The chemical problem at this site was how to cover a mixed surface, where aromatic side chains that favor burial lay among charged groups and backbone amides that are costly to dry out without a new partner. The target was a bacterial DUF192 domain-containing protein and the binder a nanobody, numbered here straight along its chain.

Target: MKIRTHLKSGMKLVDMKLCGTSLQVEVASTPAEKQKGLMFRQALPENQGMLFRFNKPQQVSFWMDNTAIPLDVGFFTGDGKLREVHSLKPFDLNSVSSKRKDIQYALEVNRGWFKHHCQ

Starting nanobody: QVQLQESGGGLVQAGGSLRLSCAASGNLSRYLAAGWYRQAPGKEREFVAGIFSDGDTYYADSVKGRFTISRDNAKNTVYLQMNSLKPEDTAVYYCAVVERPPDGSYGGYSYWGQGTQVTVSS

The two are predicted to dock like this:
């Protein structure tokens, strides 16, 4: 894993590999970073995403009302295993929740990324 | 629940400046973020600028370096300073605030003002 730090954004960039594909992700670890997510972003380059880290196993929910980018979210257990993939509809007034209650990571990527690379 | 009132729009020549204001009826400091969007005729609404409660700001590439978002929590007001205006900045500008979801979800949802017209003549 190779780490490069953002200037001025406060978000840490991490190189990671998933499903045989290299990704560059911003890591959201603090409550404030996780709450902001990808709000106000206009686009997400191919093979870039945001990785959310949770401090304990939990059920995780996302709203997309103010997020314009069509996304998918992958939910992972603490061992790093991908357990669920959900579509996130831009400006949706309904939350999308994990089915599992032991999620410790979530990865938001452009819609179709998991299907294209992890199938 | 929150009411937002935009002001400061108008007609201005290219190269000029305008300052938009957005007065909130409630306590602005309780919201996760505030922002400005715009919509030109025949186009979709697009993001212009946003400011989070911690002061972090974001701008669309098309306005970066020319527009500045700010907020005054004591006055419950969000501002957009628009400098070096271009005819392509012509649009209705909408203020928004972003509320944290009550169920603890990540993200947020927006409340919108009614908009103010900005027209930039060549």
């Amino acid at each position: 894993m190779k780490i490069r730090t953002h200037l001025k954004s406060g978000m840490k960039l991490v190189d990671m590999k998933l499903c045989g594909t290299s990704l560059q992700v911003e890591v959201a670890s603090t409550p404030a970073e996780k709450q902001k997510g990808l709000m106000f972003r206009q686009a997400l380059p191919e093979n870039q995403g945001m990785l959310f880290r949770f401090n304990k196993p939990q059920q995780v929910s996302f709203w997309m009302d103010n997020t314009a980018i069509p996304l998918d979210v992958g939910f992972f257990t603490g061992d790093g295993k991908l357990r669920e993939v959900h579509s996130l509809k831009p400006f949706d007034l309904n939350s999308v929740s994990s089915k599992r209650k032991d999620i410790q990571y979530a990865l938001e990527v452009n819609r179709g990324w998991f299907k294209h690379h992890c199938q | 629940q929150v009411q937002l009132q935009e002001s400061g729009g108008g007609l201005v020549q290219a190269g000029g400046s305008l300052r938009l204001s957005c007065a909130a009826s409630g306590n602005l400091s309780r919201y996760l973020a505030a922002g400005w969007y715009r919509q030109a005729p025949g186009k979709e609404r697009e993001f212009v600028a946003g400011i989070f409660s911690d002061g972090d700001t974001y701008y669309a590439d098309s306005v970066k370096g020319r527009f500045t978002i700010s907020r005054d929590n004591a006055k419950n007001t969000v501002y957009l300073q628009m400098n070096s205006l271009k005819p392509e900045d012509t649009a209705v500008y909408y203020c928004a605030v972003v509320e944290r979801p009550p169920d603890g979800s990540y993200g947020g949802y927006s409340y919108w003002g009614q908009g103010t017209q900005v027209t930039v003549s060549s």

Every structure and binding effect here was computed, and none was measured.

The first candidate changed binder Asp54 to Tyr and Ser105 to Leu. Asp54, in CDR2, had formed a salt bridge with target Lys36, while Ser105, in CDR3, hydrogen-bonded to target Gln35 and Trp63. There was reason to expect much weaker binding than the starting baseline. Leu105 lay against target Ser61, Phe62 and Trp63, but Tyr54 found no steady partner and binder Asp56 also lost its Lys36 bridge. Packing probably could not repay the polar losses.

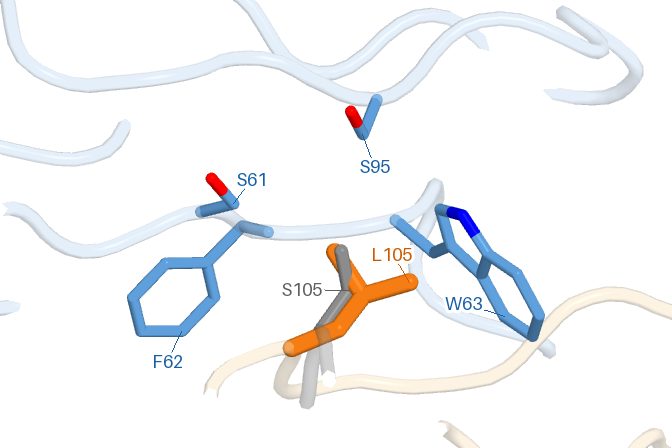
Ser105 to Leu near target Ser61, Phe62 and Trp63, with the old side chain gray, the new one orange and target residues blue. Throughout, dashed lines are the polar contacts of just the one model drawn; the discussion ignores those that don't recur across predictions.

Next came binder Phe52 to Asp, Asp56 to Ser and Tyr109 to Ser. Phe52 had rested on target Lys36, Met39 and Phe40, Asp56 had paired with Lys36, and Tyr109 had covered target Trp63 and Asp65. The combination severely impaired predicted binding. No reliable complex emerged, perhaps because it stripped hydrophobic cover and a salt bridge together.

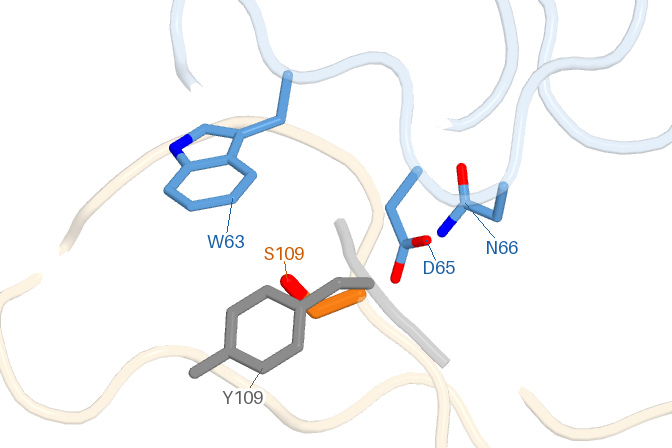
Tyr109 to Ser, overlaid on the baseline pose, near target Trp63, Asp65 and Asn66.

Binder Leu32 to Gly was paired with Gly108 to Arg. Leu32, in CDR1, had touched target Gln35 and Met39, and the Gly108 backbone had bonded to target Asn66. Predicted affinity decreased sharply. The model settled on no convincing arrangement, so lost packing and crowding by arginine were only possible explanations.

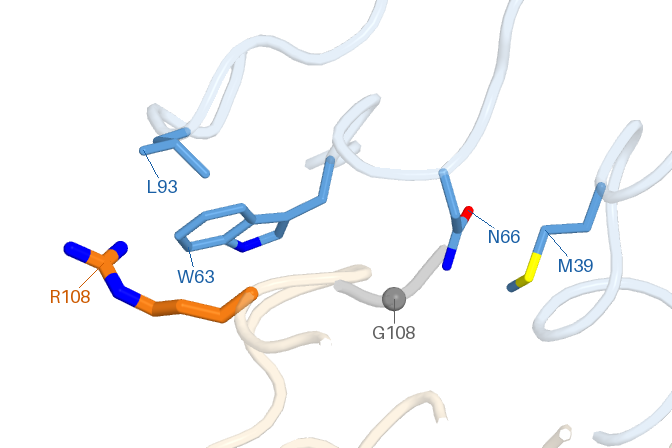
Gly108 to Arg, overlaid on the baseline pose, near target Met39, Trp63 and Asn66.

Another candidate took binder Gly107 to Asn and Tyr109 to Asp. Gly107 had made backbone hydrogen bonds with target Gln35, and Tyr109 had lain over Trp63 and Asp65. Relative to the baseline, this was a poorer predicted binder. Asn107 traded Gln35 for target Trp63, while Asp109 only grazed Asp65, a like charge. A side chain at 107 may have prevented the close backbone approach.

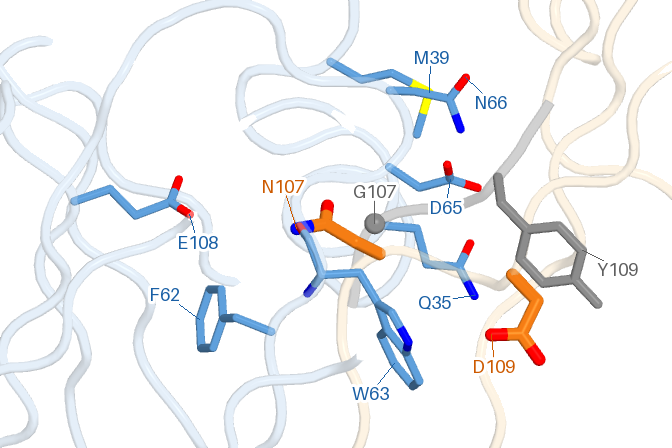
Gly107 to Asn and Tyr109 to Asp near target Gln35, Trp63 and Asp65.

Binder Val98 to Leu came with Gly108 to Asp, at CDR3 positions that had both contacted target Asn66. Binding was expected to be far weaker. There was no dependable pose to inspect, though a second failure involving Gly108 suggested little room there.

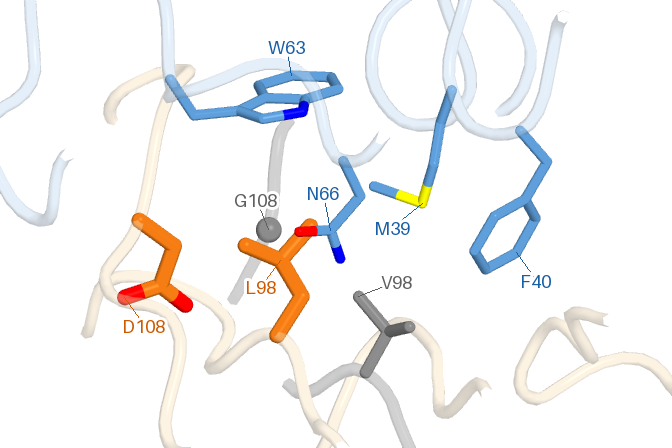
Val98 to Leu and Gly108 to Asp near target Met39, Phe40, Trp63 and Asn66.

Then binder Tyr106 went to Asp and Gly107 to Tyr. Tyr106 had nestled among target Lys34, Phe54, Val60 and Phe62, pairing its backbone with Ser61 and Trp63, while Gly107 held Gln35. The pair badly impaired modelled binding and left the pose uncertain. Replacing a well-packed ring with a charge, while enlarging the adjacent glycine, plausibly dislodged the loop.

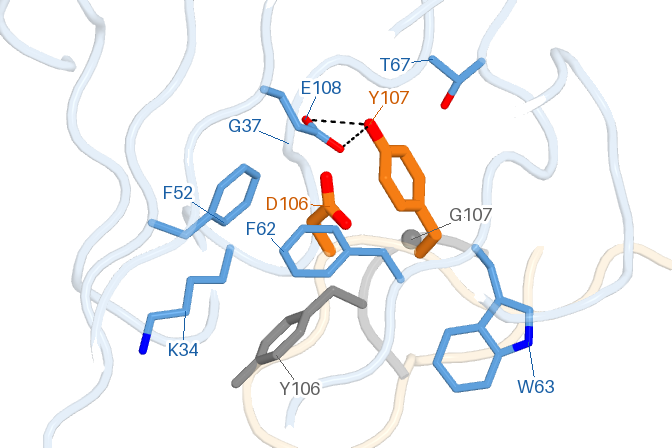
Tyr106 to Asp and Gly107 to Tyr near target Lys34, Phe62, Trp63 and Glu108.

The following candidate changed binder Ser105 to Phe and Tyr106 to Asn. The serine had bonded to target Gln35 and Trp63, and the tyrosine had filled the pocket by target Phe54, Val60 and Phe62. Predicted affinity increased, and this became the baseline. Phe105 took over that pocket and the backbone pairing with Ser61 and Trp63. Asn106 hydrogen-bonded to the target backbone at Lys34, Leu38 and Trp63, and to Thr67 and Glu108. The loop apparently shifted by a residue, keeping an aromatic anchor while gaining a polar one.

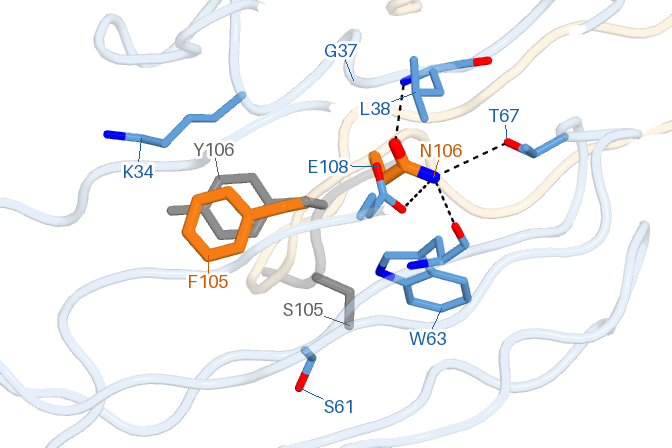
Ser105 to Phe and Tyr106 to Asn near target Lys34, Leu38, Ser61, Trp63, Thr67 and Glu108.

On that background came binder Asp56 to Gln, Pro101 to Val and Ser110 to Gly. These had respectively bridged to target Lys36, leaned on Trp63, and bonded to Asp65 and Asn66. The result was a far poorer predicted binder. Gln56 reached the target Lys8 backbone, Val101 met Gln35, and Gly110 kept only its backbone bond to Asp65. Binder Phe105 lost part of its pocket, suggesting a loosened anchor.

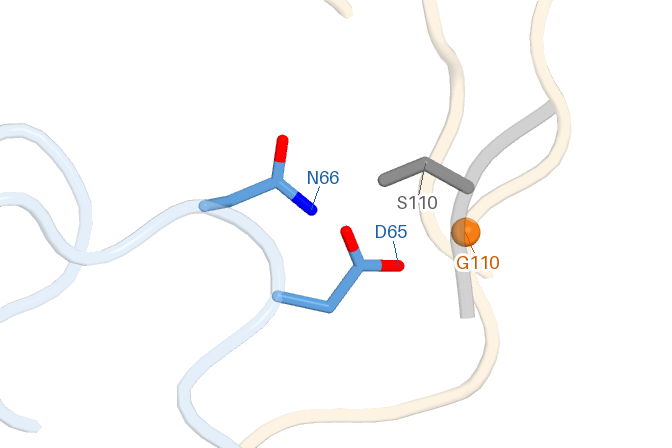
Ser110 to Gly near target Asp65 and Asn66.

Binder Gly107 to Phe was then combined with Ser110 to Gly, altering the residues that held target Gln35 and the Asp65–Asn66 pair. There was reason to expect much weaker binding. Phe107 packed against target Phe62 and Trp63 but gave up Gln35, and Gly110 lacked the hydroxyl. The added ring seemed a poor exchange for hydrogen bonds.

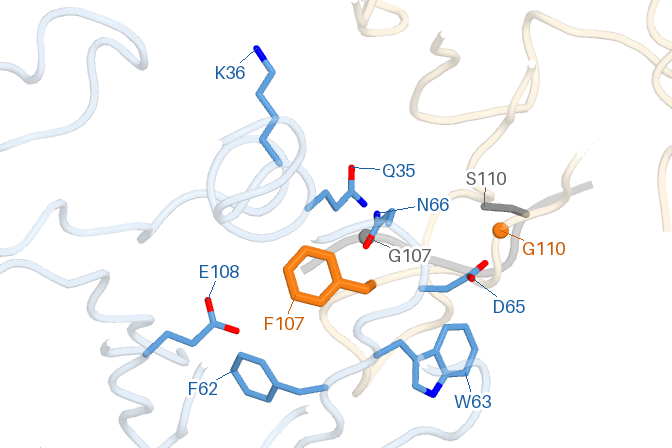
Gly107 to Phe and Ser110 to Gly near target Gln35, Phe62, Trp63, Asp65 and Asn66.

Binder Ala33 to Phe arrived with Gly104 to Pro. Ala33 had sat against target Phe40, and Gly104 had brushed Ser61 and Trp63. Together they greatly impaired computed binding, with no trustworthy pose. The ring may have crowded Phe40, or proline may have constrained the backbone just before the anchor.

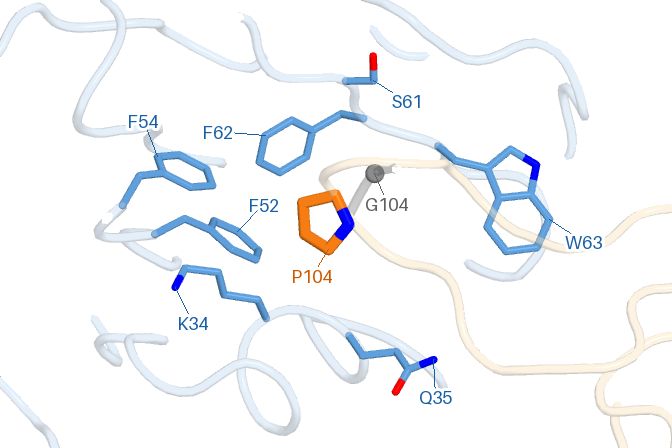
Gly104 to Pro near target Ser61, Phe62 and Trp63.

Next were binder Pro102 to Thr and Asp103 to Glu. Pro102 had no lasting target contact, and Asp103 only skimmed target Ser61 and Trp63. Predicted affinity increased, and both substitutions entered the baseline. Thr102 stayed clear of the target, the Glu103 backbone bonded to Trp63, and framework Tyr37 and Arg45 gained contacts with target Asn66 and Phe91, respectively. The loop may have settled more easily, although the contacts did not establish why.

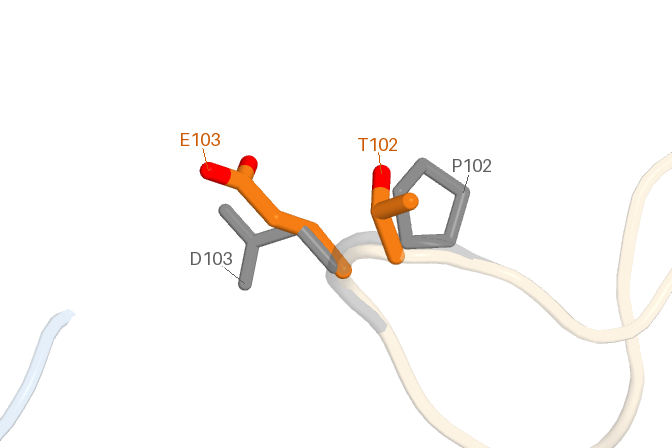
Pro102 to Thr and Asp103 to Glu, with no target residue near enough to draw.

Binder Glu103 to Ile and Ser110 to Glu followed. Glu103 had that backbone bond to target Trp63, and Ser110 had held Asp65 and Asn66. This made a much poorer predicted binder than the baseline. Ile103 scarcely reached Trp63, and Glu110 had no steady contact, possibly because target Asp65 repelled it.

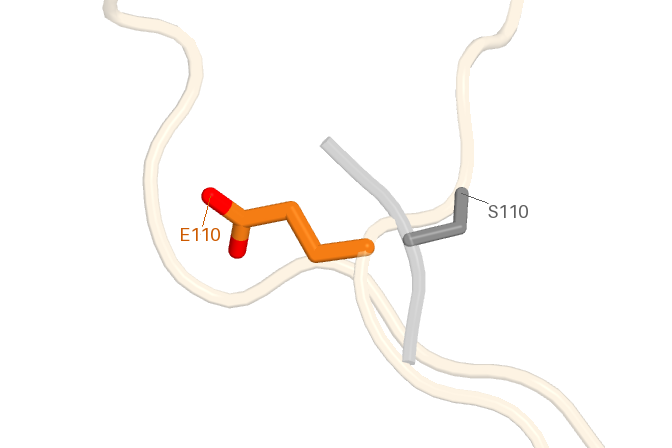
Ser110 to Glu, with the old binder overlaid on the new pose and no target residue near enough to draw.

Another candidate changed binder Asp56 to Thr and Gly104 to Glu, replacing a salt bridge to target Lys36 and glancing contacts with Ser61 and Trp63. Binding was expected to weaken greatly. Thr56 kept a hydrogen bond to Lys36, while Glu104 hovered near target Lys34, Phe54 and Gln58. Binder Phe105 lost some packing, so the cost probably included both the charge pair and the anchor's fit.

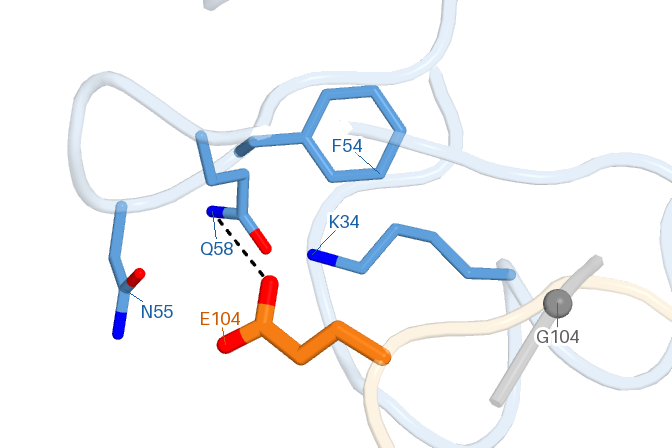
Gly104 to Glu, with the old binder overlaid on the new pose, near target Lys34, Phe54 and Gln58.

Binder Tyr58 to Phe was paired with Asn106 to Asp. Tyr58 had lain against target Lys8, Phe40 and Arg41, and Asn106 had bonded to Glu108 and nearby backbone. These small changes strongly impaired predicted binding. Phe58 kept Phe40 and Arg41, and Asp106 retained backbone partners, but its carboxylate sat near target Glu108. Turning a hydrogen-bond donor into a like charge was the likelier cause.

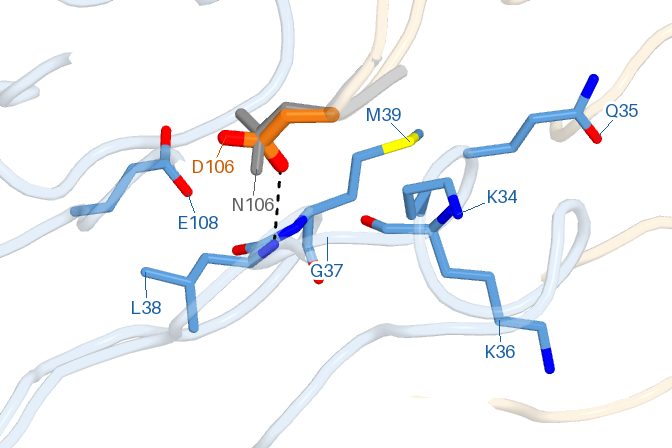
Asn106 to Asp near target Lys34, Leu38, Met39 and Glu108.

Then came binder Pro101 to Arg, Gly104 to Tyr and Tyr109 to Ala. Pro101 and Tyr109 had packed against target Trp63, which Gly104 had only brushed. Predicted affinity increased, and all three joined the baseline. The Arg101 backbone bonded to target Gln35, Tyr104 lay against Gln35 and Trp63, and Ala109 still touched Trp63. Aromatic cover seemed to have moved along the loop, though no substitution could be credited alone.

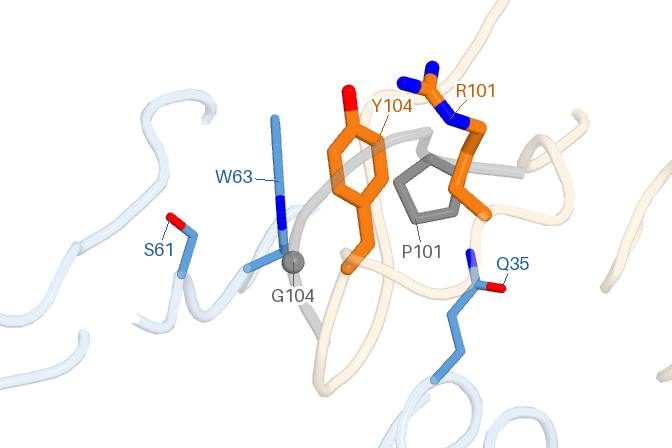
Pro101 to Arg and Gly104 to Tyr near target Gln35, Ser61 and Trp63.

The next candidate took binder Tyr104 to Phe and Asn106 to Ser. Tyr104 had covered target Gln35 and Trp63, and Asn106 had bonded to Thr67, Glu108 and the surrounding backbone. It was a far poorer predicted binder. Phe104 merely grazed target Ser61, and Ser106 kept only packing against Phe62. Serine was probably too short to span the polar site.

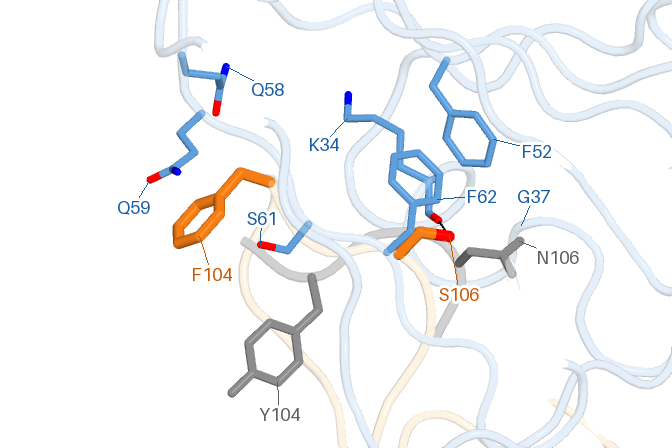
Tyr104 to Phe and Asn106 to Ser near target Lys34, Ser61 and Phe62.

Binder Asn106 to Tyr and Ala109 to Tyr restored the starting residues, replacing that hydrogen-bond network and a contact with target Trp63. There was reason to expect much weaker binding. Tyr109 touched Trp63, and Tyr106 met target Ser61 and Phe62 without the hydrogen bonds, while binder Phe105 lost Val60 and Phe62. The neighboring rings probably competed for one pocket.

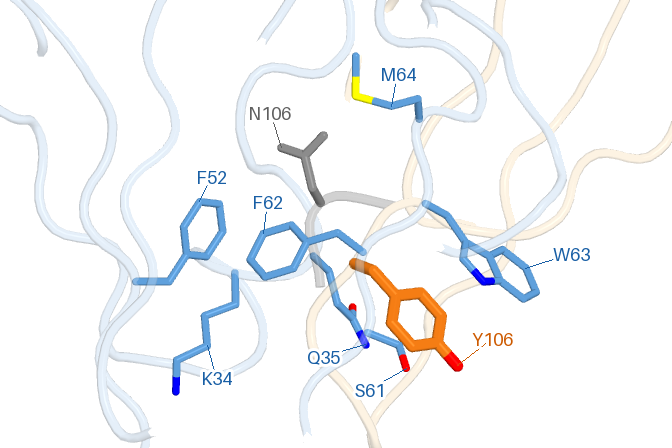
Asn106 to Tyr near target Lys34, Ser61, Phe62 and Trp63.

The best design carried Pro101 to Arg, Pro102 to Thr, Asp103 to Glu, Gly104 to Tyr, Ser105 to Phe, Tyr106 to Asn and Tyr109 to Ala. It had a confidently modelled interface and far stronger predicted binding than the start.

Final nanobody: QVQLQESGGGLVQAGGSLRLSCAASGNLSRYLAAGWYRQAPGKEREFVAGIFSDGDTYYADSVKGRFTISRDNAKNTVYLQMNSLKPEDTAVYYCAVVERRTEYFNGGASYWGQGTQVTVSS

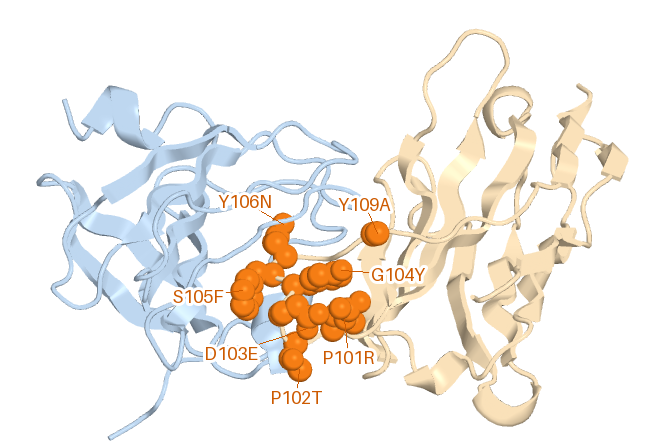
The final complex, with the target pale blue, the binder pale orange and changed side chains as orange spheres.

Overall, the predictions favored an aromatic ring at binder 105 in the pocket by target Phe54, Val60 and Phe62, followed by a neutral amide at 106 facing target Glu108. They also favored tyrosine at 104 over target Gln35 and Trp63, glycines at 107 and 108, and serine at 110 for target Asp65 and Asn66. In CDR2, they favored keeping aspartates at 54 and 56 for target Lys36, and rings at 52 and 58 against target Phe40. Since substitutions always came in groups, these assignments remained inferences. The things to avoid were acids beside target Glu108 or Asp65, side chains at 107 or 108, and a second ring competing for the pocket.